# Nanobody variants against dynein light chain

Target, dynein light chain: MADEEAGKEGEKKIVHVYPLVKHTDMNEEMRIEAIELSITACEKYSSNYEHAAKIIKENMDKKFGIYWHVVVGEGFGFEVSYETENILYLFFAGNLAIVLWKCS

Starting nanobody, numbered sequentially along the chain: QVQLQESGGGLVQAGGSLRLSCAASGNTEYIYISGWYRQAPGKEREFVAGILLSLTHYADSVKGRFTISRDNAKNTVYLQMNSLKPEDTAVYYCAAFDIAGLEQYWGQGTQVTVSS

Backbone model:
């Protein structure tokens, strides 16, 4: 996906006006559900990332089985072990990052 | 297949207004029309305005003059452009993202020309 934004030099920011999927190995059905859920939760709870993460986790557990983990925030690195075909890493709405993965 | 159709461009005097429309057709179930970009002659395509559900974003150069909105019933996104300036002259493109295929689509573009 082409991230084109070449903003101001000292405040260069990538504007993600759509979901930018950085990495996923989910099948199509799970990917669509997870992306839509992430968008909706983060829009509704845009002032409370912890609550957005909780909502995403709870709905993923309900639909796709338990042991999902979710991080919502800006400016972090991560490295996790996860069950194959159960990770999604995306950005949207500016610099917001969401990582969700399944691991028992 | 997904097709994006822009409309509403044209010639307008500085200080005037135009309203652009972008409609998606085809297999649009997982398509998000995400916003507007523009390209002036000899320049790179640049972001103008974006929309994702209720969240909106604007380039600094258009903030306060342009308004992006969406009509979910018509699967159409609009760009209301007020207080137009000659530097707004460009071809305006709408963009959409397919969350199923992880693909971005562009329309054919609509010319906006602002005379001084």
């Amino acid at each position: 996906m082409a991230d084109e934004e070449a903003g101001k030099e000292g405040e260069k920011k990538i504007v993600h006006v759509y979901p930018l999927v950085k990495h996923t190995d989910m099948n199509e059905e799970m990917r669509i559900e997870a992306i839509e859920l992430s968008i909706t939760a983060c829009e509704k709870y845009s002032s409370n990332y912890e609550h957005a993460a909780k909502i995403i986790k709870e709905n993923m557990d309900k639909k796709f089985g338990i042991y999902w983990h979710v991080v919502v925030g800006e400016g972090f690195g991560f490295e996790v072990s996860y069950e194959t075909e159960n990770i999604l890493y995306l950005f949207f709405a500016g610099n917001l990052a969401i990582v969700l993965w399944k691991c028992s | 297949q997904v097709q994006l159709q822009e409309s509403g461009g044209g010639l307008v005097q500085a200080g005037g207004s135009l309203r652009l429309s972008c409609a998606a057709s085809g297999n649009t179930e997982y398509i998000y029309i995400s916003g507007w970009y523009r390209q002036a002659p000899g320049k790179e395509r640049e972001f103008v305005a974006g929309i994702l559900l209720s969240l909106t974003h604007y380039a600094d150069s258009v903030k306060g003059r342009f308004t992006i909105s969406r009509d979910n019933a018509k699967n159409t996104v609009y760009l209301q452009m007020n207080s137009l300036k000659p530097e707004d002259t460009a071809v305006y493109y709408c963009a959409a993202f397919d969350i199923a295929g992880l693909e971005q689509y562009w329309g054919q573009g609509t010319q906006v020309t602002v005379s001084s």

All structures and binding effects described here were predicted by computation, and none was measured in the laboratory.

## Glu103 to Asp

With Glu103 changed to Asp, predicted binding improved, and the variant became the current lead. This CDR3 mutation shortened the side chain but kept its charge, and neither residue held a steady contact with the target. Elsewhere, the binder's Tyr37 and Trp106 gained packing on target Val15, while its Ser34 lost packing on target Tyr18. The benefit was therefore probably indirect.

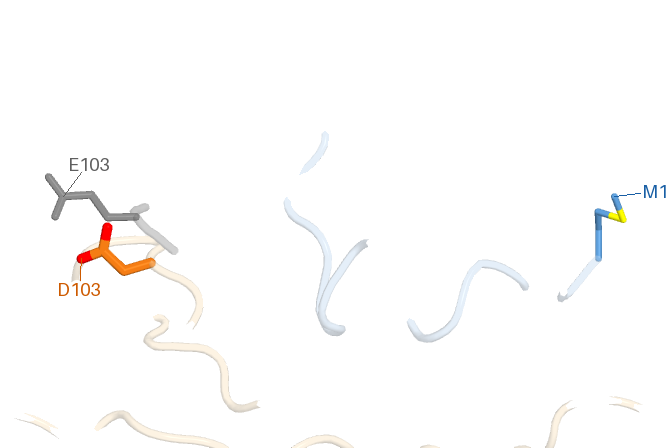
Glu103 to Asp near target Met1, with the old side chain in gray, the new one in orange and the target in blue. In every panel, a dashed line is a polar contact in that particular model; a bond that most other predictions lack is treated as absent in the text.

## Ser34 to Gly

With Gly replacing Ser34, the binder was predicted to roughly match the current lead, which was retained. In CDR1, serine had hydrogen-bonded to the backbone of target Tyr18, whereas glycine only grazed that residue. New packing of binder Tyr32 on target Pro19 and a backbone hydrogen bond from binder Ser54 to target Glu43 may have offset the loss.

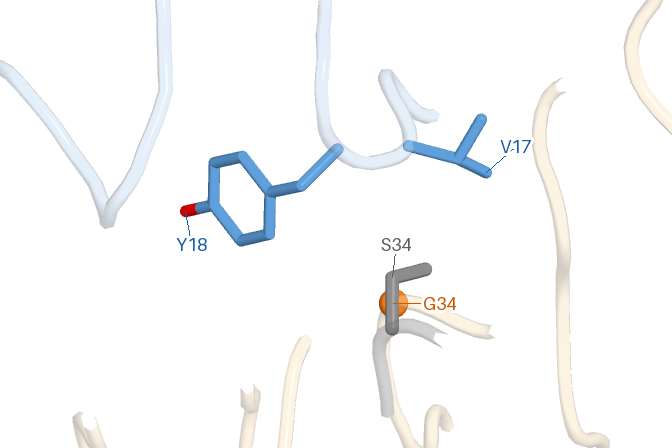
Ser34 to Gly beside target Val17 and Tyr18.

## Ser54 to Ala, Leu55 to Met and Phe97 to Ala

The modelled interaction benefited from Ser54 to Ala, Leu55 to Met and Phe97 to Ala together, and this variant became the current lead. In CDR2, Ala54 lacked the serine hydroxyl but still packed on target Glu43 and hydrogen-bonded to it through the backbone. The longer, flexible Met55 kept leucine's contact with Glu43 and also reached target Phe92.

In CDR3, Ala97 gave up most of phenylalanine's packing on target Val17 and Pro19. Binder Tyr32 gained packing on Pro19, perhaps using the vacated space, and a hydrogen bond to target Glu36. Binder Ile99 added a backbone hydrogen bond to target Arg31. No single mutation could be credited with the gain.

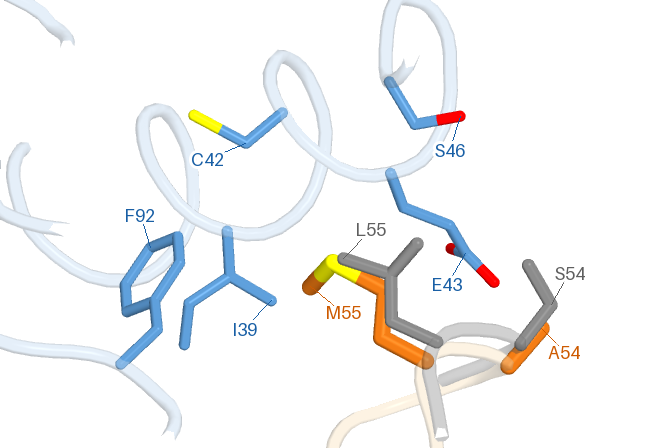
Leu55 to Met and Ser54 to Ala with target Ile39, Cys42, Glu43, Ser46 and Phe92.

## Gly101 to Thr

When Gly101 to Thr was introduced, computed binding improved, and the mutation was carried into the current lead. Neither residue made steady contact with the target, but binder Tyr37 gained packing on target His16, and binder His57 on target Gly94. Threonine restricts the backbone more than glycine does, so it may have steadied CDR3.

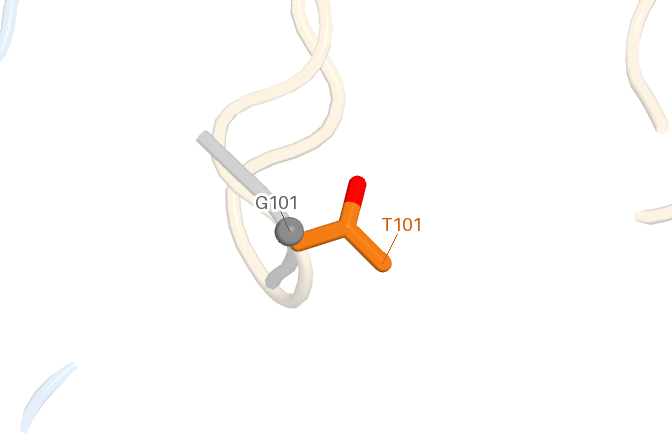
Gly101 to Thr, with no target residue close enough to be drawn.

## Tyr32 to Ser

The Tyr32 to Ser variant was predicted to bind far less strongly than the current lead and was dropped. The CDR1 tyrosine had packed against Pro19 in a target loop and Ile39 in a target helix. Serine only brushed Tyr18 and Pro19, and binder Ile99 also lost its packing on target Ile32. A small polar side chain apparently could not fill this hydrophobic space.

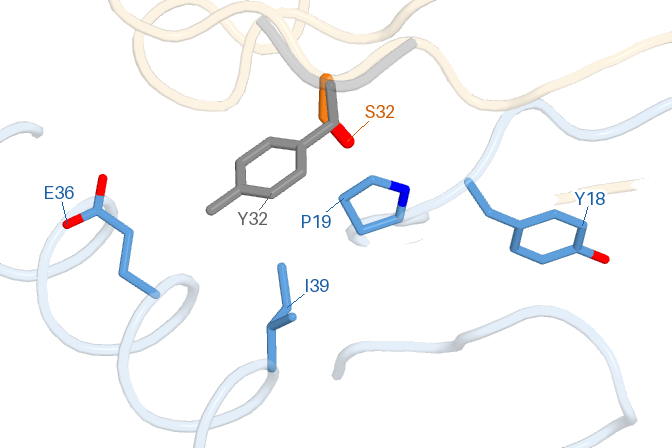
Tyr32 to Ser among target Tyr18, Pro19, Glu36 and Ile39.

## Gln104 to Leu

For Gln104 to Leu, predicted binding suffered greatly, and the lead stayed unchanged. Glutamine in CDR3 had packed on target Val17, whereas leucine packed on Tyr18. Binder Ser34 and Tyr37 lost their hydrogen bonds to the backbone of target Tyr18 and His16, respectively. Tyr37 traded packing on target Val15 for a hydrogen bond to its backbone, and binder Phe47 picked up Val15 and Val17. The new contacts seemed a poor substitute for the earlier hold on this loop.

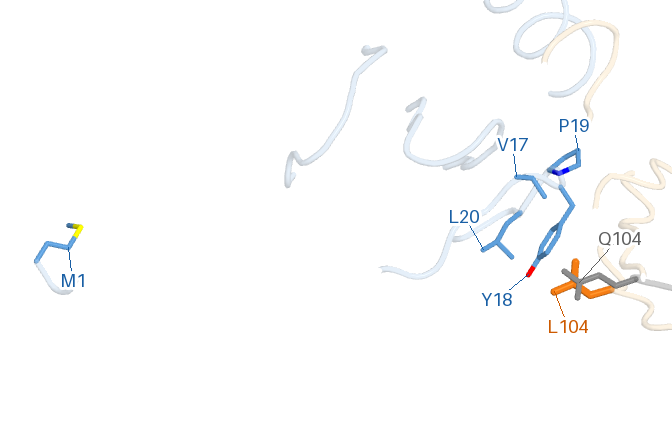
Gln104 to Leu near target Val17, Tyr18, Pro19 and Leu20.

## Leu102 to Tyr

With Tyr in place of Leu102, the binder fell far short of the current lead in the predictions and was set aside. Tyrosine kept this CDR3 position's packing on target Val21 and Arg31 and even added a hydrogen bond to Arg31. However, binder Ile99 lost target Ile32, and binder Tyr37 lost packing on target His16. The ring may have been too bulky to fit without disturbing other contacts.

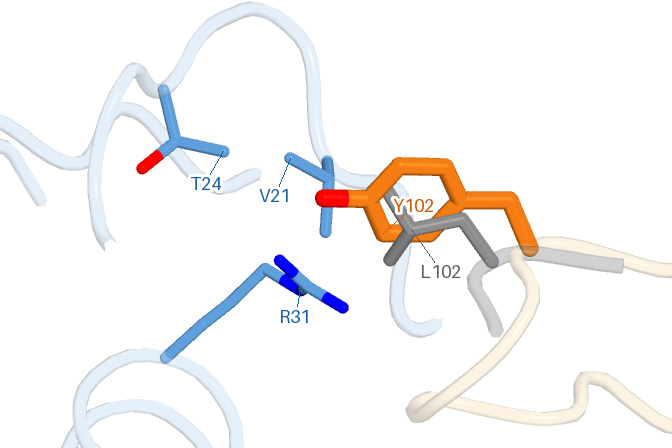
Leu102 to Tyr beside target Val21, Thr24 and Arg31.

## Leu102 to Phe

The computed interaction also suffered severely in the Leu102 to Phe variant, which was not kept. Leucine had rested on target Val21 and Arg31, but with phenylalanine the binder could not be placed reliably. Taken with the tyrosine result, this suggested that the difficulty lay in the aromatic ring rather than the hydroxyl.

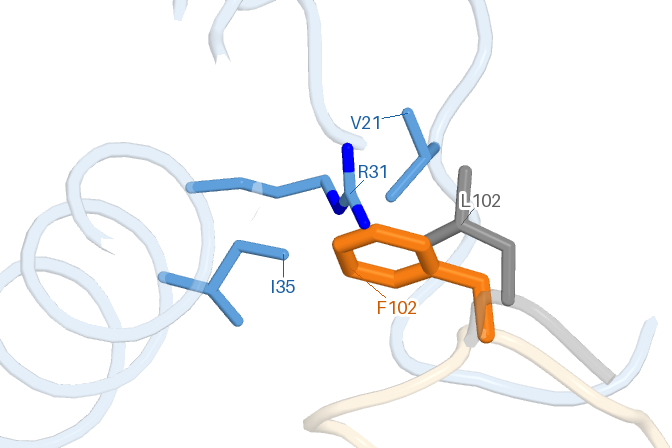
Leu102 to Phe, laid onto the earlier design's pose, with target Val21, Arg31 and Ile35.

## Ala96 to Ile

When Ala96 to Ile was introduced, predicted binding declined sharply, so the lead kept alanine. Both residues at this CDR3 position only skimmed target Val17. Binder His57 lost target Gly94, while binder Glu44 gained packing on target Lys13 and binder Gln104 a hydrogen bond to the Val17 backbone. These changes did not explain so large a decline.

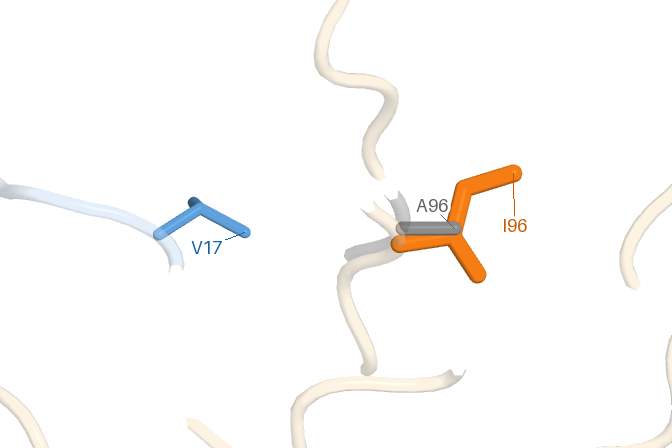
Ala96 to Ile next to target Val17.

## Leu53 to Pro

The Leu53 to Pro variant was expected to bind about as strongly as the current lead and did not replace it. Leucine in CDR2 had packed on target Ile39 and Glu43, and proline kept only Ile39. The hydrophobic contact seemed to be the more useful part, and the loop apparently tolerated proline's rigid backbone.

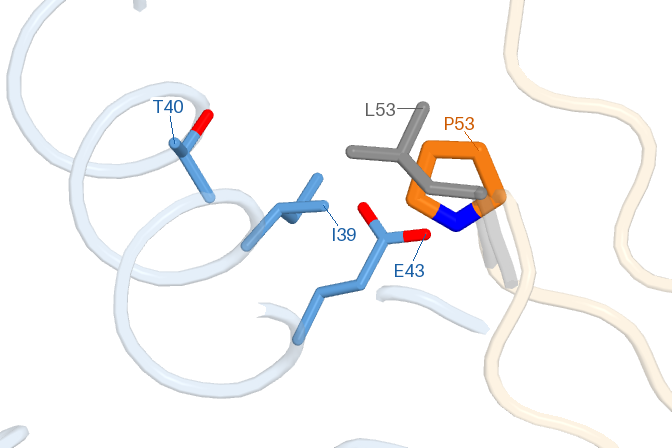
Leu53 to Pro against target Ile39, Thr40 and Glu43.

## His57 to Gly

For His57 to Gly, modelled binding suffered, and the mutation was discarded. The CDR2 histidine had packed on Ala93 and Gly94 in a target loop and hydrogen-bonded to the Ala93 backbone. Glycine made no lasting contact. Binder Tyr37 and Leu52 also lost packing on target His16 and Ile39, respectively, suggesting that histidine helped seat the wider interface.

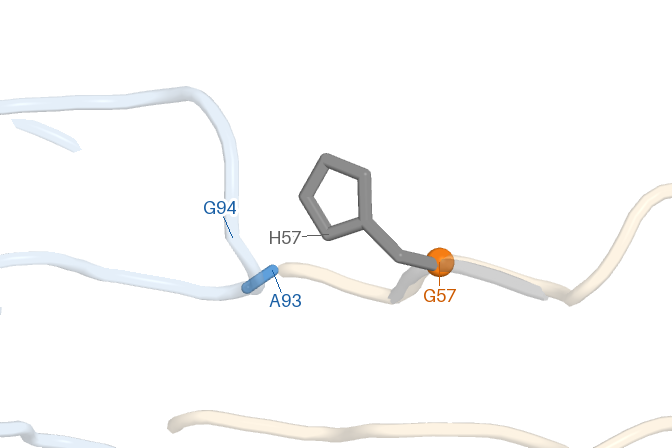
His57 to Gly beside target Ala93 and Gly94.

## Ile99 to Phe

With Phe replacing Ile99, the binder was predicted to underperform the current lead by a wide margin and was not carried forward. Isoleucine in CDR3 had lain against Ile32, Ile35 and Glu36 on the target helix. Phenylalanine traded Ile32 for Ile39, while binder Leu52 lost Ile39 and binder His57 lost target Gly94. The larger ring may have intruded on a site that CDR2 already occupied.

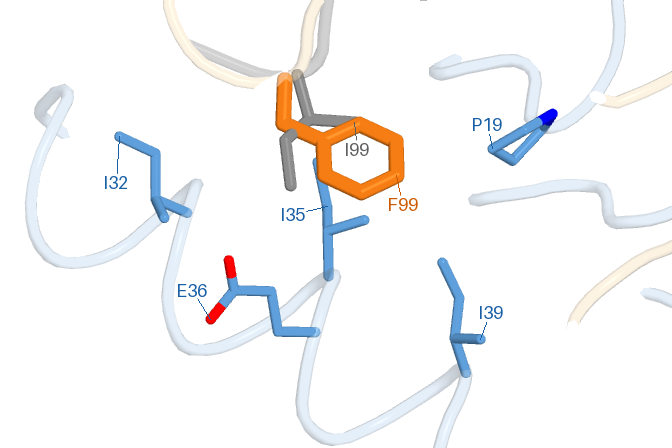
Ile99 to Phe with target Pro19, Ile32, Ile35, Glu36 and Ile39.

## His57 to Leu

The predicted interaction weakened in the His57 to Leu variant, leaving the lead as it was. Leucine still packed on target Ala93 but lost Gly94 and could not supply the hydrogen bond to the Ala93 backbone. Binder Tyr37 again lost packing on target His16. Since glycine had also done worse, the position seemed to need histidine's polar ring rather than bulk alone.

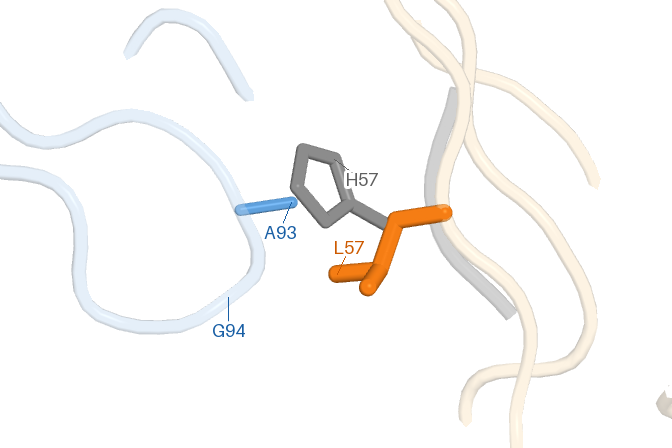
His57 to Leu beside target Ala93 and Gly94.

## Ser34 to Phe

When Ser34 to Phe was introduced, computed binding fell steeply, and the variant was dropped. The hydrogen bond to the target Tyr18 backbone disappeared, and the ring found no steady contact. Binder Tyr32 moved from target Pro19 and Ile39 to Glu36, and binder Leu53 lost target Glu43. Binder His57 and Ala97 gained packing on target Tyr18 and Val17, respectively. Glycine had been tolerated in an earlier lead, so the rearrangement may have mattered more than the missing bond.

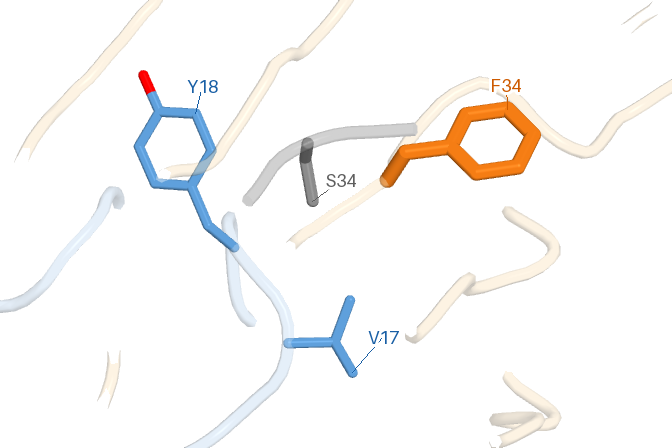
Ser34 to Phe near target Val17 and Tyr18.

## Ala54 to Asn

The Ala54 to Asn variant was predicted to bind about as well as the current lead, which was kept. Asparagine still packed on target Glu43 and hydrogen-bonded to it, as alanine had done through its backbone. Binder Glu44 also gained packing on target Lys13. Exchanging one hydrogen bond for another apparently offered no net advantage.

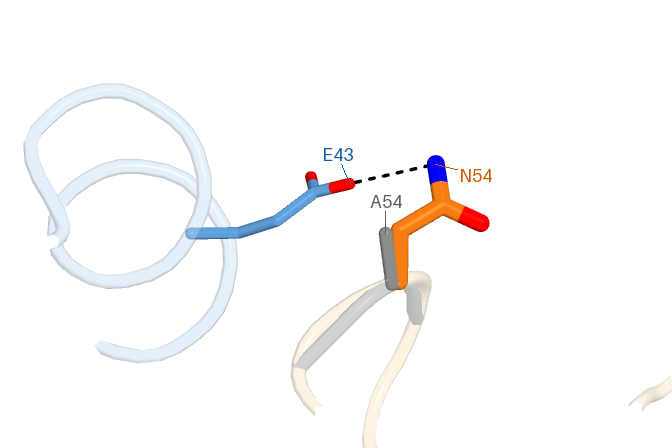
Ala54 to Asn against target Glu43.

## Tyr30 to Asp, Leu52 to Pro and Leu102 to Phe

For Tyr30 to Asp, Leu52 to Pro and Leu102 to Phe combined, predicted binding suffered badly, and none was adopted. No dependable binding arrangement emerged. In the lead, Tyr30 had covered target Ile32, Leu52 had packed on target Pro19, Ile39 and Phe92, and Leu102 had met target Val21 and Arg31. Phe102 alone had already had this effect, so the cost of the other mutations remained unknown.

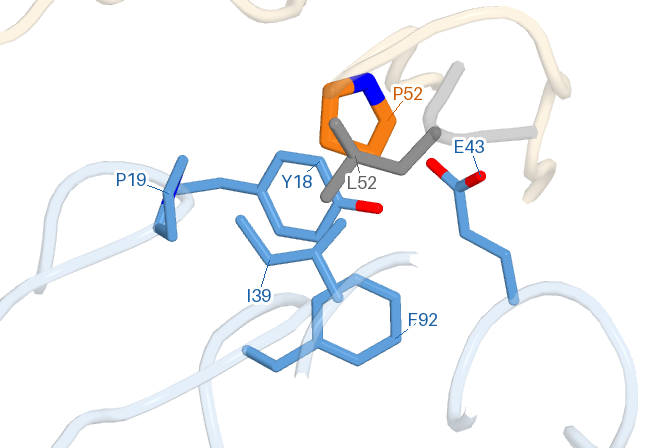
Leu52 to Pro among target Tyr18, Pro19, Ile39, Glu43 and Phe92.

## Ser34 to Ala

With Ala replacing Ser34, the modelled binder fared far worse than the current lead and was set aside. Alanine lost the hydrogen bond to the target Tyr18 backbone, and the binder shifted on the target. Its Tyr32 again left target Pro19 and Ile39 for Glu36. Its Tyr37 lost packing on target His16 and bonded to the Tyr18 backbone, while its Phe47 packed on Tyr18. Serine may have helped fix the binder's position, although the contacts did not explain why glycine had been tolerated earlier.

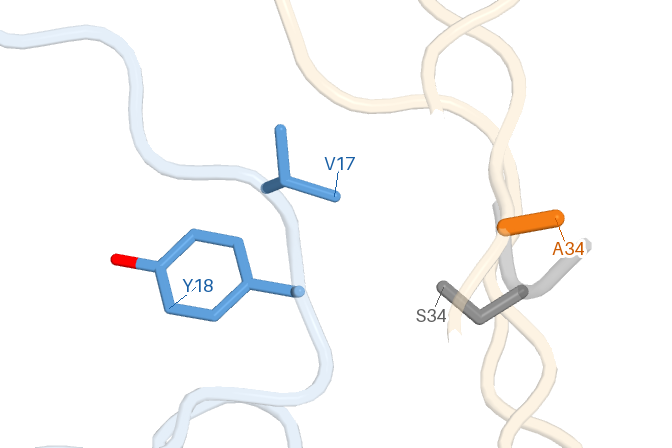
Ser34 to Ala beside target Val17 and Tyr18.

## Ala95 to Pro, Ile99 to Phe and Leu102 to Phe

The predicted interaction deteriorated severely with Ala95 to Pro, Ile99 to Phe and Leu102 to Phe together, so the lead stood. These CDR3 positions had packed on target Val17, the Ile32 to Glu36 stretch of helix, and Val21 and Arg31, respectively. The variant could not be positioned with confidence. Each phenylalanine had been very costly alone, so the proline's contribution could not be judged.

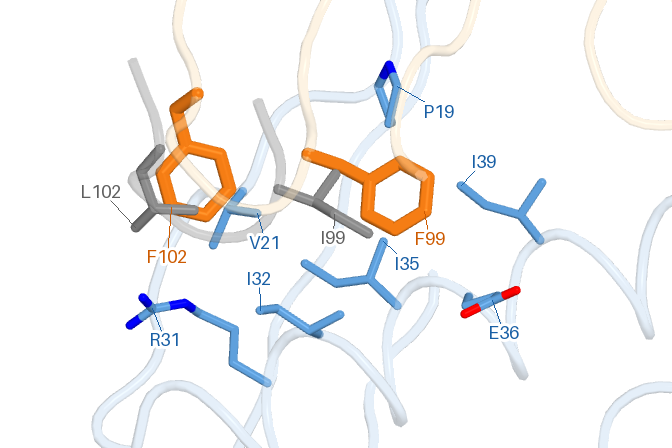
Ile99 to Phe and Leu102 to Phe with target Val21, Arg31, Ile32, Ile35, Glu36 and Ile39.

## The final design and what the target wanted

The best design carried Ser54 to Ala, Leu55 to Met, Phe97 to Ala, Gly101 to Thr and Glu103 to Asp. It was predicted to bind far better than the starting nanobody, with a confidently modelled interface.

Final nanobody: QVQLQESGGGLVQAGGSLRLSCAASGNTEYIYISGWYRQAPGKEREFVAGILLAMTHYADSVKGRFTISRDNAKNTVYLQMNSLKPEDTAVYYCAAADIATLDQYWGQGTQVTVSS

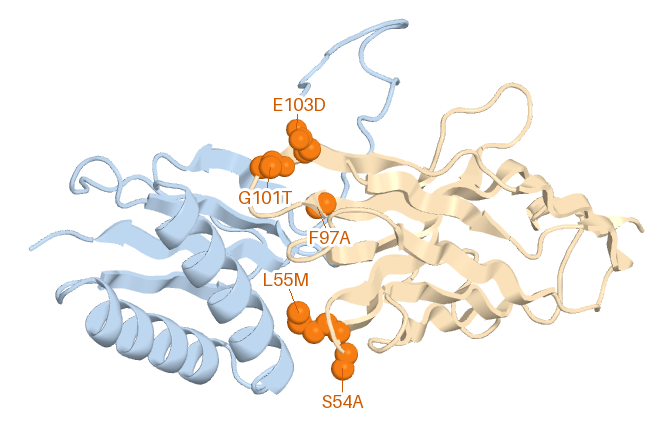
The final complex, with the target in pale blue, the binder in pale orange and side chains that differ from the start as orange spheres.

The predictions favored well-fitted hydrophobic side chains on the target's helical face and neighboring residues. These were a large aromatic Tyr32 across target Pro19 and Ile39, aliphatic Ile99 on target Ile32, Ile35 and Glu36, and aliphatic Leu102 on target Val21 and Arg31. Binder Leu52 and Met55 covered target Ile39 and Phe92, though neither was tested alone.

Along the target's loops, the predictions favored side chains able to hydrogen-bond to its backbone: Ser34 to Tyr18 and His57 to Ala93, accompanied by framework Tyr37 to His16. They also favored Gln104 beside target Val17, and Thr101 and Asp103 despite their lack of steady contact. Binder positions 53 and 54, near target Glu43, were more forgiving.

The changes to avoid, by these predictions, were aromatic rings at binder positions 99 and 102, a small residue at 32, Ala or Phe at 34, Ile at 96, Leu at 104, and Gly or Leu at 57.